The starting design was a 64-residue helical minibinder, set against a SiaC family regulatory phosphoprotein domain-containing protein from Bacillota.

Target sequence: MERLYIERTKSTPEIDFDPSNNILKISGQSYPENAFKFYEPIFQWVDDYIKEIQGELLIEIEFKMPYINSSSSKCIIMLLDKFQEAFDSGKDIIINWYYDEENESTIECAEEFKEDLTLPFNLLDCRR

Starting binder sequence: MSPAVRRLYRRIRAVGPDEAPMLEYFAREVERAVREDGLTPEELRAGAEALEEAQGRIEAYEAQ

Folding the sequences together gives this model.
Amino acid sequence: MERLYIERTKSTPEIDFDPSNNILKISGQSYPENAFKFYEPIFQWVDDYIKEIQGELLIEIEFKMPYINSSSSKCIIMLLDKFQEAFDSGKDIIINWYYDEENESTIECAEEFKEDLTLPFNLLDCRR
Amino acid sequence: MSPAVRRLYRRIRAVGPDEAPMLEYFAREVERAVREDGLTPEELRAGAEALEEAQGRIEAYEAQ
Repeated sequence: MERLYIERTKSTPEIDFDPSNNILKISGQSYPENAFKFYEPIFQWVDDYIKEIQGELLIEIEFKMPYINSSSSKCIIMLLDKFQEAFDSGKDIIINWYYDEENESTIECAEEFKEDLTLPFNLLDCRR
Repeated sequence: MSPAVRRLYRRIRAVGPDEAPMLEYFAREVERAVREDGLTPEELRAGAEALEEAQGRIEAYEAQ
């Protein structure tokens, strides 16, 4: 399957999901006018990706999101549910969520996401 | 009920009344679960009920 690349805008994150190395990256702010419209094709790609991955290779998902509005947060939860389902089925998945120490609100948001999950979920300081 | 189906239904029940496109997406997710995982009759009825309740909230909101 092909790489999913969506260029960053002021209000939407860059999406760089590379199936060749199983590294999926989301970076940038998210406050689009219609969050579901932005994220729906990403959900479809992930559904297809999870069906196609074979073997025991590690899948790494990287989040670098300094701001996420309420509607985007709901979409992120839906995305995380998909990775949790894949992990429950036996896929080797790890989430690395990077934060900036100066942006405490996103640390708290990431901690709330982590509480609802059982897959490996690391909160990492982007300056360290 | 599997954890994945339980999460799906929890998300459906939380769909806001101004979020019709999200409900449409979740209806497709229930269909996917039927095709790929199989649902017991009890699970299928619970999913239909959650979808109907969310649709009712949306319809009431749109009627204002």

Every structure and every effect on binding described here came from computation, not experiment.

The binder lay with its first two helices against a helical face of the target. From helix 2, Pro21, Met22, Tyr25 and Phe26 covered a hydrophobic patch formed by target Phe36, Phe43 and Met78. From helix 1, Arg7 and Arg11 reached the target's Asp81, Asp88 and Asp116, while Glu19 in the connecting loop paired with target Lys74. Each round made substitutions in the parent sequence, meaning the best binder up to that point.

## Round 1: Tyr25 to Phe and Glu29 to Leu

The variant with Tyr25 to Phe and Glu29 to Leu was predicted to bind worse and was dropped. In the parent, Tyr25 lay on target Phe36, Phe43 and Met78 and hydrogen-bonded to Lys82. Binder Glu29 paired with the same lysine, though close to target Asp47. The variant could not be placed reliably, perhaps because the lysine had lost both polar partners.

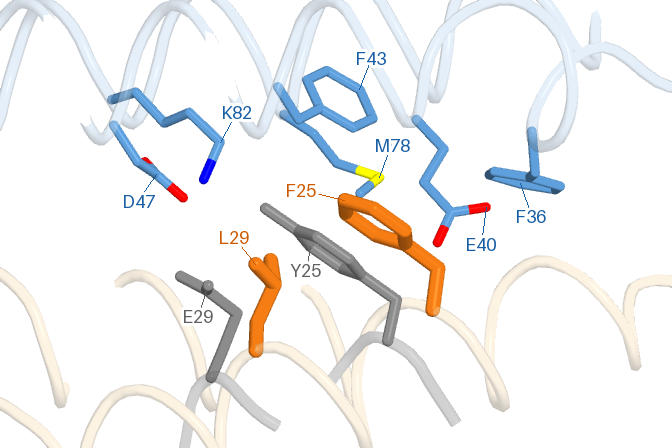
Tyr25 to Phe and Glu29 to Leu near target Phe36, Phe43, Asp47, Met78 and Lys82, with old side chains gray, new ones orange and target residues blue. In every panel, a dashed line is a polar contact in that particular model; the text counts only contacts that most of the models share.

## Round 2: Arg11 to Lys and Glu36 to Arg

Arg11 to Lys with Glu36 to Arg made a weaker predicted binder than the parent sequence. Arg11 had rested on target Ile77 and bridged Asp81 and Asp116, while binder Glu36 had paired with target Lys51. No dependable pose emerged, and either the shorter side chain or the charge reversal could have contributed.

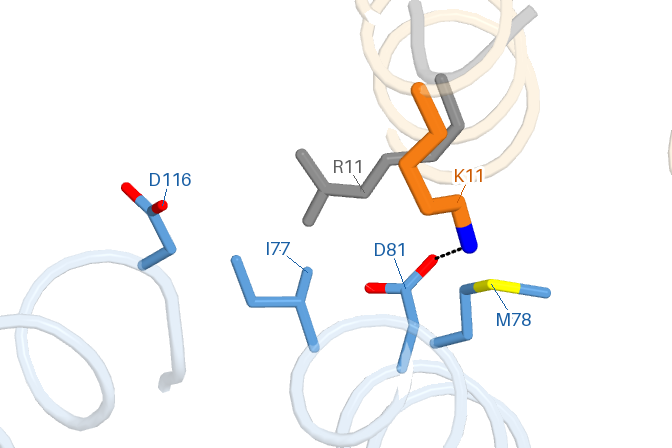
Arg11 to Lys beside target Ile77, Met78, Asp81 and Asp116.

## Round 3: Met22 to Lys and Tyr25 to His

The variant with Met22 to Lys and Tyr25 to His was expected to bind far less avidly than the parent sequence. Met22 had lain against target Lys74 and Met78, next to the patch under binder Tyr25. The new binding mode was uncertain, but a charge and a smaller, more polar ring probably made a poor cover for this greasy surface.

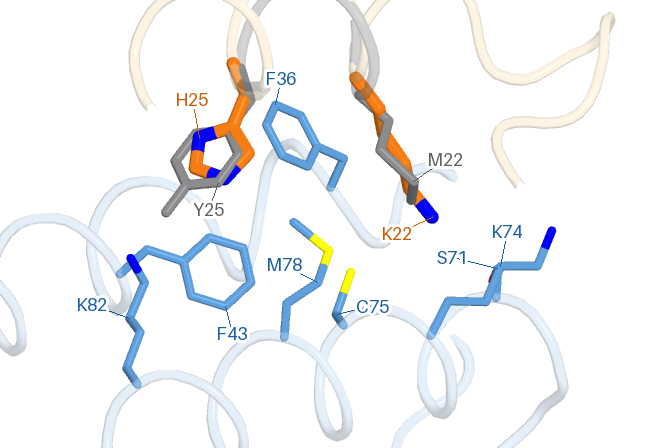
Met22 to Lys and Tyr25 to His, overlaid on the parent's pose, with target Phe36, Phe43, Lys74, Met78 and Lys82.

## Round 4: Tyr25 to Ile

The binder with Tyr25 to Ile underperformed the parent sequence in the prediction, and had no well-defined position on the target. Isoleucine is hydrophobic but short and branched. It presumably could not span target Phe36, Phe43 and Met78 as the ring had, and it offered no hydrogen bond to Lys82.

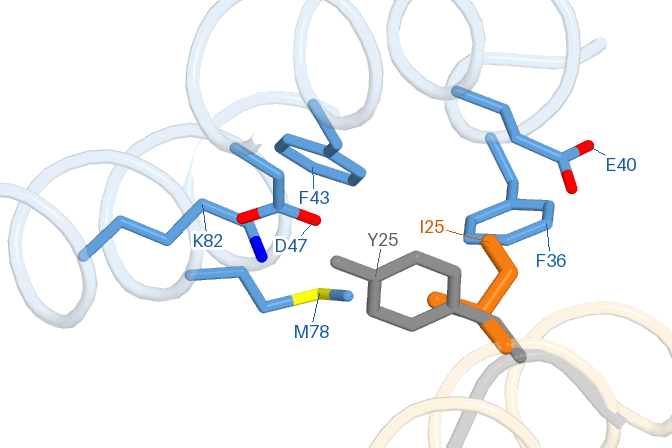
Tyr25 to Ile, overlaid on the parent's pose, with target Phe36, Phe43, Met78 and Lys82.

## Round 5: Arg11 to Lys

Arg11 to Lys alone was rejected, with worse computed binding and no trustworthy pose. Positive charge was evidently not enough here. Arginine's broad guanidinium can share hydrogen bonds between carboxylates such as target Asp81 and Asp116, and lysine's single amine may have lacked the reach or geometry.

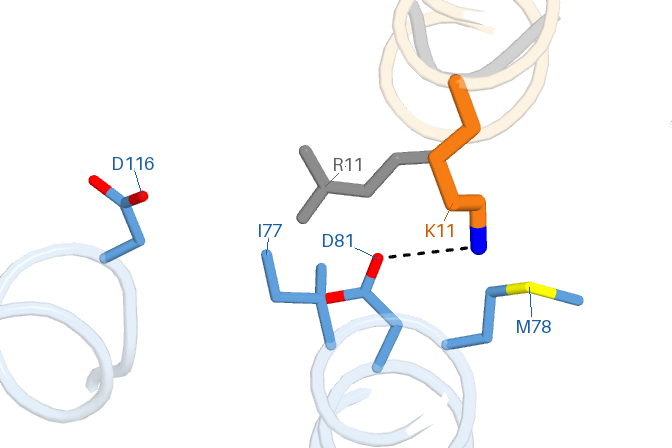
Arg11 to Lys with target Ile77, Met78, Asp81 and Asp116.

## Round 6: Phe26 to Ile

Phe26 to Ile gave about as effective a predicted binder as the parent sequence, which was retained. Isoleucine sat on target Met78 as the ring had. Elsewhere, binder Arg11, Ala14 and Met22 gained contacts with target Met78, Lys74 and Phe36 respectively, while binder Ala4, Glu19 and Glu36 gave some up. Aromaticity appeared dispensable at this position.

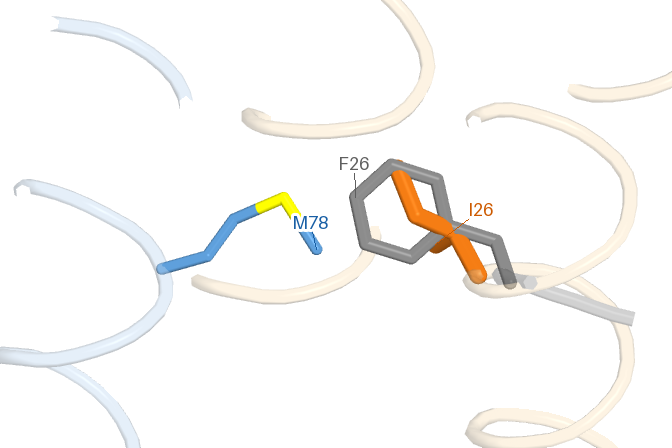
Phe26 to Ile against target Met78.

## Round 7: Pro21 to Met

The Pro21 to Met variant was predicted to bind far less tightly than the parent sequence. Proline had sat against target Phe36 near the start of binder helix 2, and the variant found no convincing placement. A compact, rigid ring may both set the helix start and fit where a long, flexible methionine cannot.

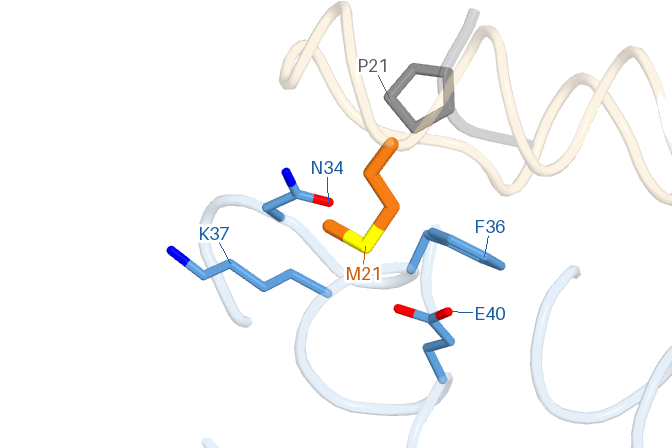
Pro21 to Met near target Asn34, Phe36, Lys37 and Glu40.

## Round 8: Met22 to Thr

The binder with Met22 to Thr fell far short of the parent sequence in modelled binding, and its pose was unresolved. Methionine had stretched across target Lys74 and Met78. Threonine is short, polar and less comfortable in a helix, so the loss suggested a need for a long nonpolar side chain.

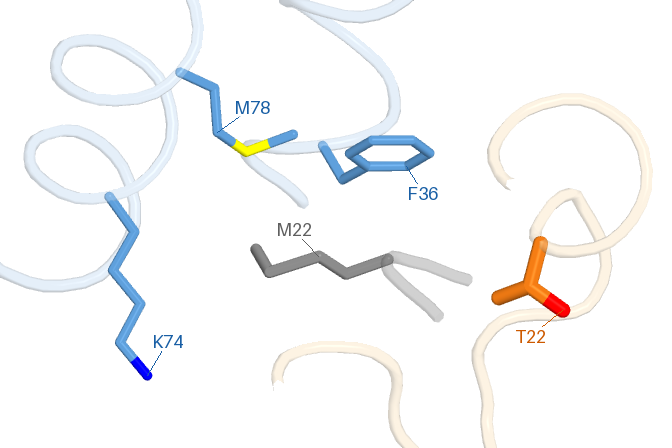
Met22 to Thr, overlaid on the parent's pose, with target Phe36, Lys74 and Met78.

## Round 9: Glu36 to Asp

Glu36 to Asp brought no real gain or loss in predicted binding and was not carried forward. The shorter acid gave up the salt bridge to target Lys51 and found no lasting replacement. That pair probably contributed little, as is common for salt bridges at an interface's rim.

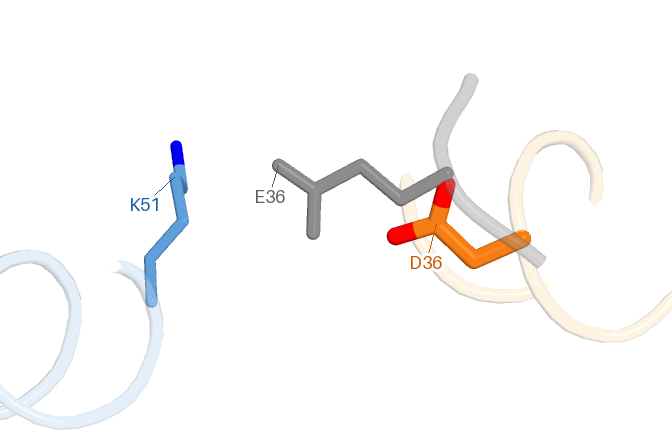
Glu36 to Asp near target Lys51.

## Round 10: Tyr25 to Phe

On its own, Tyr25 to Phe made a weaker computed binder than the parent sequence, with no reliable pose. It kept a ring for the target's hydrophobic patch and removed only the hydroxyl. That pointed to the hydrogen bond with target Lys82 as a real part of tyrosine's contribution.

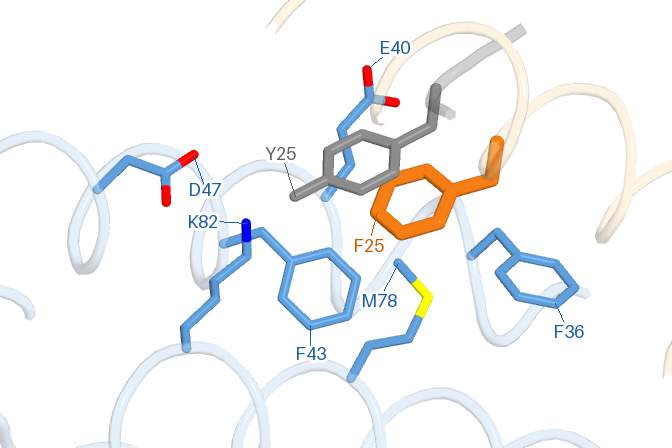
Tyr25 to Phe among target Phe36, Phe43, Met78 and Lys82.

## Round 11: Tyr25 to Arg

The Tyr25 to Arg variant was expected to bind far more weakly than the parent sequence, and it could not be positioned with confidence. In the old pose, arginine would have brought a positive charge onto target Phe36, Phe43 and Met78 and close to Lys82, plausibly trading aromatic packing and a hydrogen bond for repulsion.

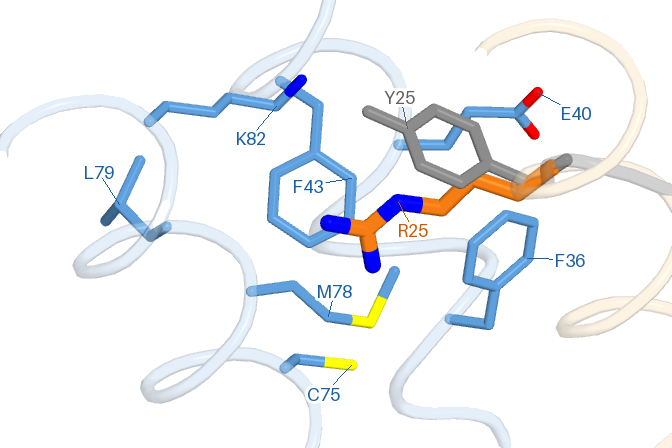
Tyr25 to Arg, overlaid on the parent's pose, with target Phe36, Phe43, Met78 and Lys82.

## Round 12: Asp37 to Leu

The binder with Asp37 to Leu was predicted to outbind the parent sequence and took its place. Aspartate had sat near the like charge of target Glu85, whereas leucine only grazed that residue. Relief of repulsion therefore seemed a likelier cause than new packing. Target Lys74 also gained a hydrogen bond to the backbone of binder Ala14, while losing its packing against binder Glu19 and Met22.

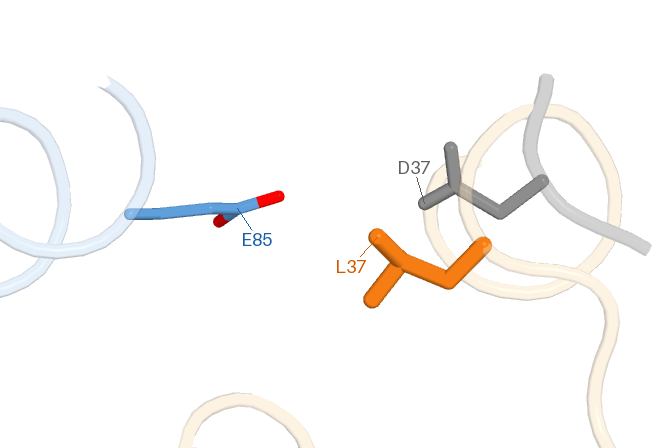
Asp37 to Leu beside target Glu85.

## Round 13: Arg7 to Tyr

The Arg7 to Tyr variant was discarded, its predicted binding far worse. In the parent, Arg7 lay along target Asp81 and Gln84 and formed a salt bridge with Asp88. The variant had no settled pose, but a neutral ring was presumably a poor exchange for a flexible cation on this acidic stretch.

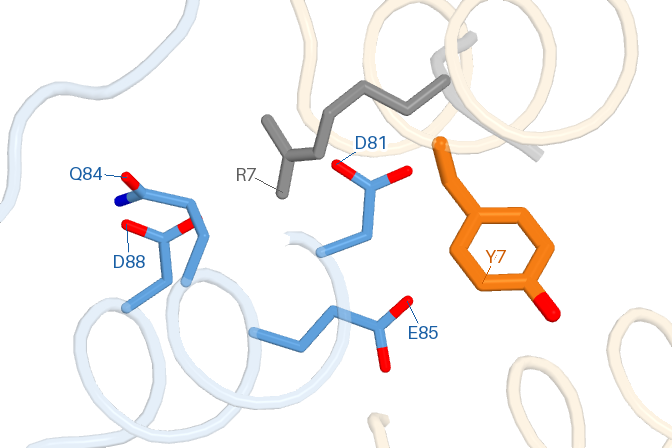
Arg7 to Tyr near target Asp81, Gln84, Glu85 and Asp88.

## Round 14: Arg10 to Lys and Ala33 to Phe

Arg10 to Lys with Ala33 to Phe made a far stronger predicted binder, and both joined Leu37 in the parent sequence. Lys10 formed a salt bridge with target Asp116, which the arginine had only brushed. Phe33 lay against target Glu85, where alanine had made no consistent contact. Either addition could explain the gain, which came even though binder Arg32 now sat near the like charge of target Lys82.

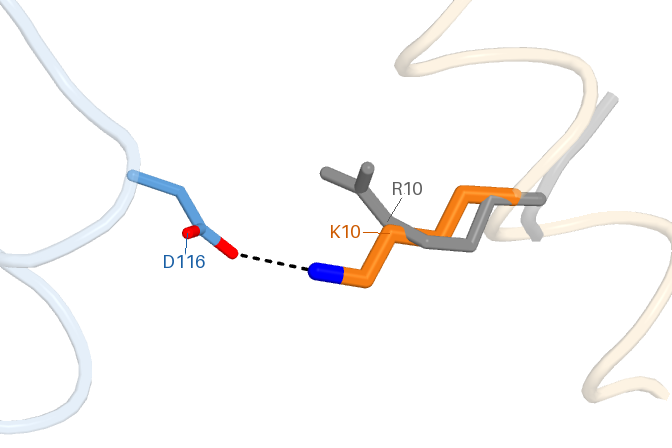
Arg10 to Lys beside target Asp116.

## Round 15: Ala48 to Thr

The Ala48 to Thr variant was expected to bind about as well as the parent sequence, so alanine stayed. This position lay on binder helix 3, and neither side chain engaged the target in any sustained way, which fitted the neutral result.

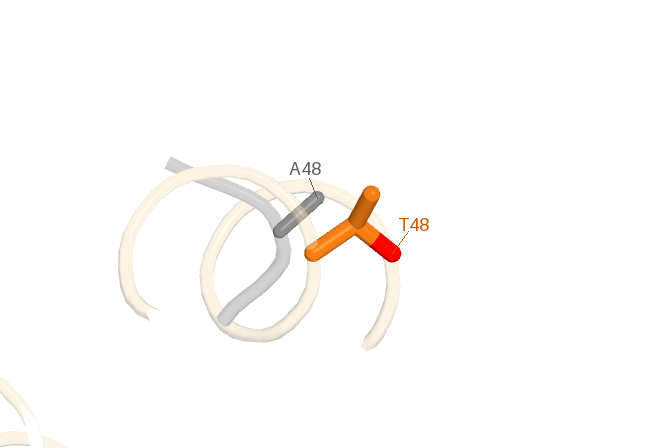
Ala48 to Thr, with no target residue near enough to draw.

## Round 16: Phe26 to Leu

The binder with Phe26 to Leu surpassed the parent sequence in computed binding and became the new parent. Leucine kept the contact with target Met78, which binder Arg11 now also reached. Binder Arg7 added a salt bridge to target Asp81, and binder Arg32 no longer crowded target Lys82. Leucine's shape may have let its neighbours settle better. Isoleucine had also brought Arg11 onto the methionine in an earlier parent, without benefit, so that contact alone was an unlikely explanation.

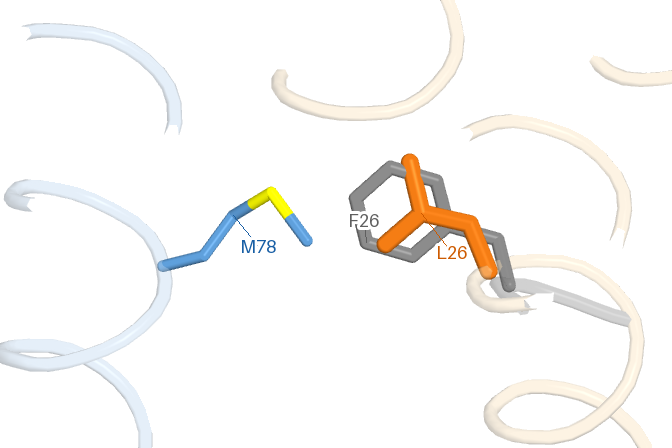
Phe26 to Leu against target Met78.

## Round 17: Lys10 to Tyr and Ala14 to Lys

The variant with Lys10 to Tyr and Ala14 to Lys was modelled as binding far worse and was dropped. Tyr10 lost the salt bridge to target Asp116. Lys14 merely skimmed target Lys74, a like charge, and lacked alanine's backbone hydrogen bond to it. The contacts just gained by binder Arg7 and Arg11 also disappeared. The damage could not be apportioned between the two substitutions.

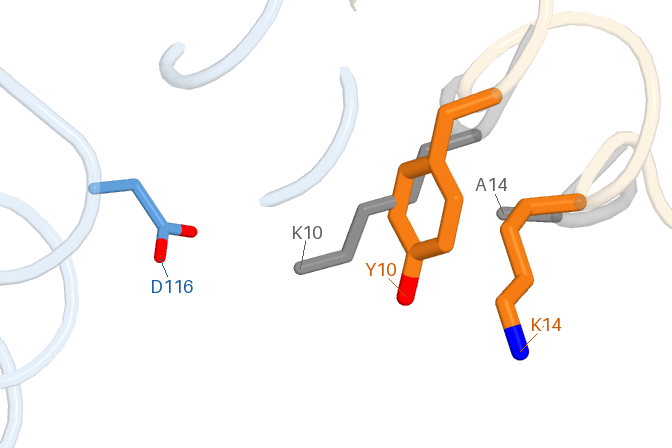
Lys10 to Tyr and Ala14 to Lys, shown with target Asp116.

## Round 18: Lys10 to Arg and Leu26 to Tyr

Lys10 to Arg with Leu26 to Tyr gave a weaker predicted binder than the parent sequence. Arg10 still paired with target Asp116 and Tyr26 still lay on target Met78, so the direct contacts explained little. Elsewhere, binder Arg11, Ala14 and Pro21 lost contacts with target Met78, Lys74 and Phe36 respectively, although binder Glu19 and Glu36 gained some. The bulkier pair may have shifted how the helices sat.

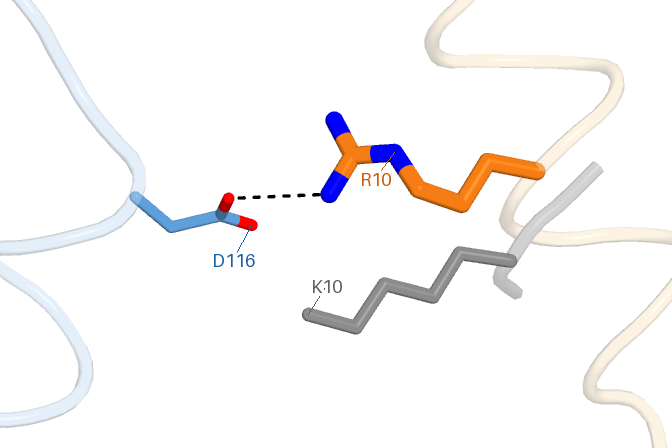
Lys10 to Arg beside target Asp116.

## Round 19: Glu19 to Ala

The Glu19 to Ala variant was predicted to bind far less avidly than the parent sequence. Alanine lost the salt bridge to target Lys74, and the hydrogen bond between that lysine and binder Ala14 went too. Binder Arg7 also lost its bridge to target Asp81, and binder Arg11 its contact with target Met78. The loop glutamate may have held the lysine in place and so helped seat helix 1.

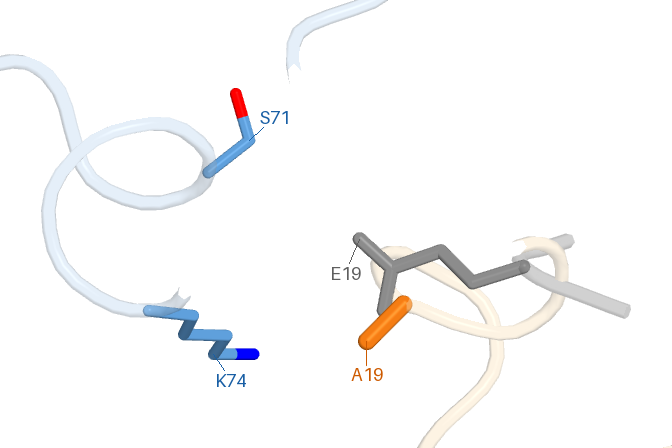
Glu19 to Ala near target Ser71 and Lys74.

## The best design and what the target wanted

The best design came from round 16 and carried Arg10 to Lys, Phe26 to Leu, Ala33 to Phe and Asp37 to Leu. Its predicted binding was far better than the start's, and its interface was modelled with confidence.

Final binder sequence: MSPAVRRLYKRIRAVGPDEAPMLEYLAREVERFVRELGLTPEELRAGAEALEEAQGRIEAYEAQ

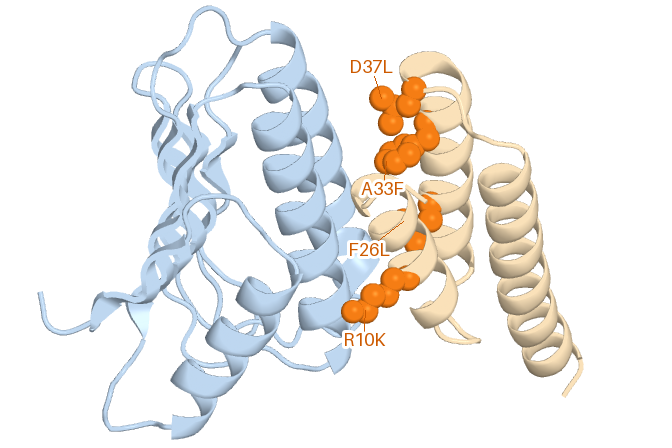
The final complex, with the target pale blue, the binder pale orange and the side chains that differ from the start as orange spheres.

The predictions favored a closely fitted hydrophobic centre over target Phe36, Phe43 and Met78. On the binder, that meant a compact Pro21, a long nonpolar Met22, and Tyr25 with both its ring and its hydroxyl for target Lys82. Binder position 26 was more tolerant and did best with leucine.

Around that centre they favored complementary charge: binder Arg7 and Arg11 for target Asp88 and Asp81, and binder Glu19 for target Lys74, which also engaged the backbone of binder Ala14. Binder Lys10 and Phe33, facing target Asp116 and Glu85, were favored as a pair, while modest changes at binder positions 36 and 48 mattered little. The predictions argued against an acid at binder position 37, against short or charged replacements for Met22 and Tyr25, against removing the charge of Arg7 or Glu19, and against assuming that lysine could stand in for Arg11.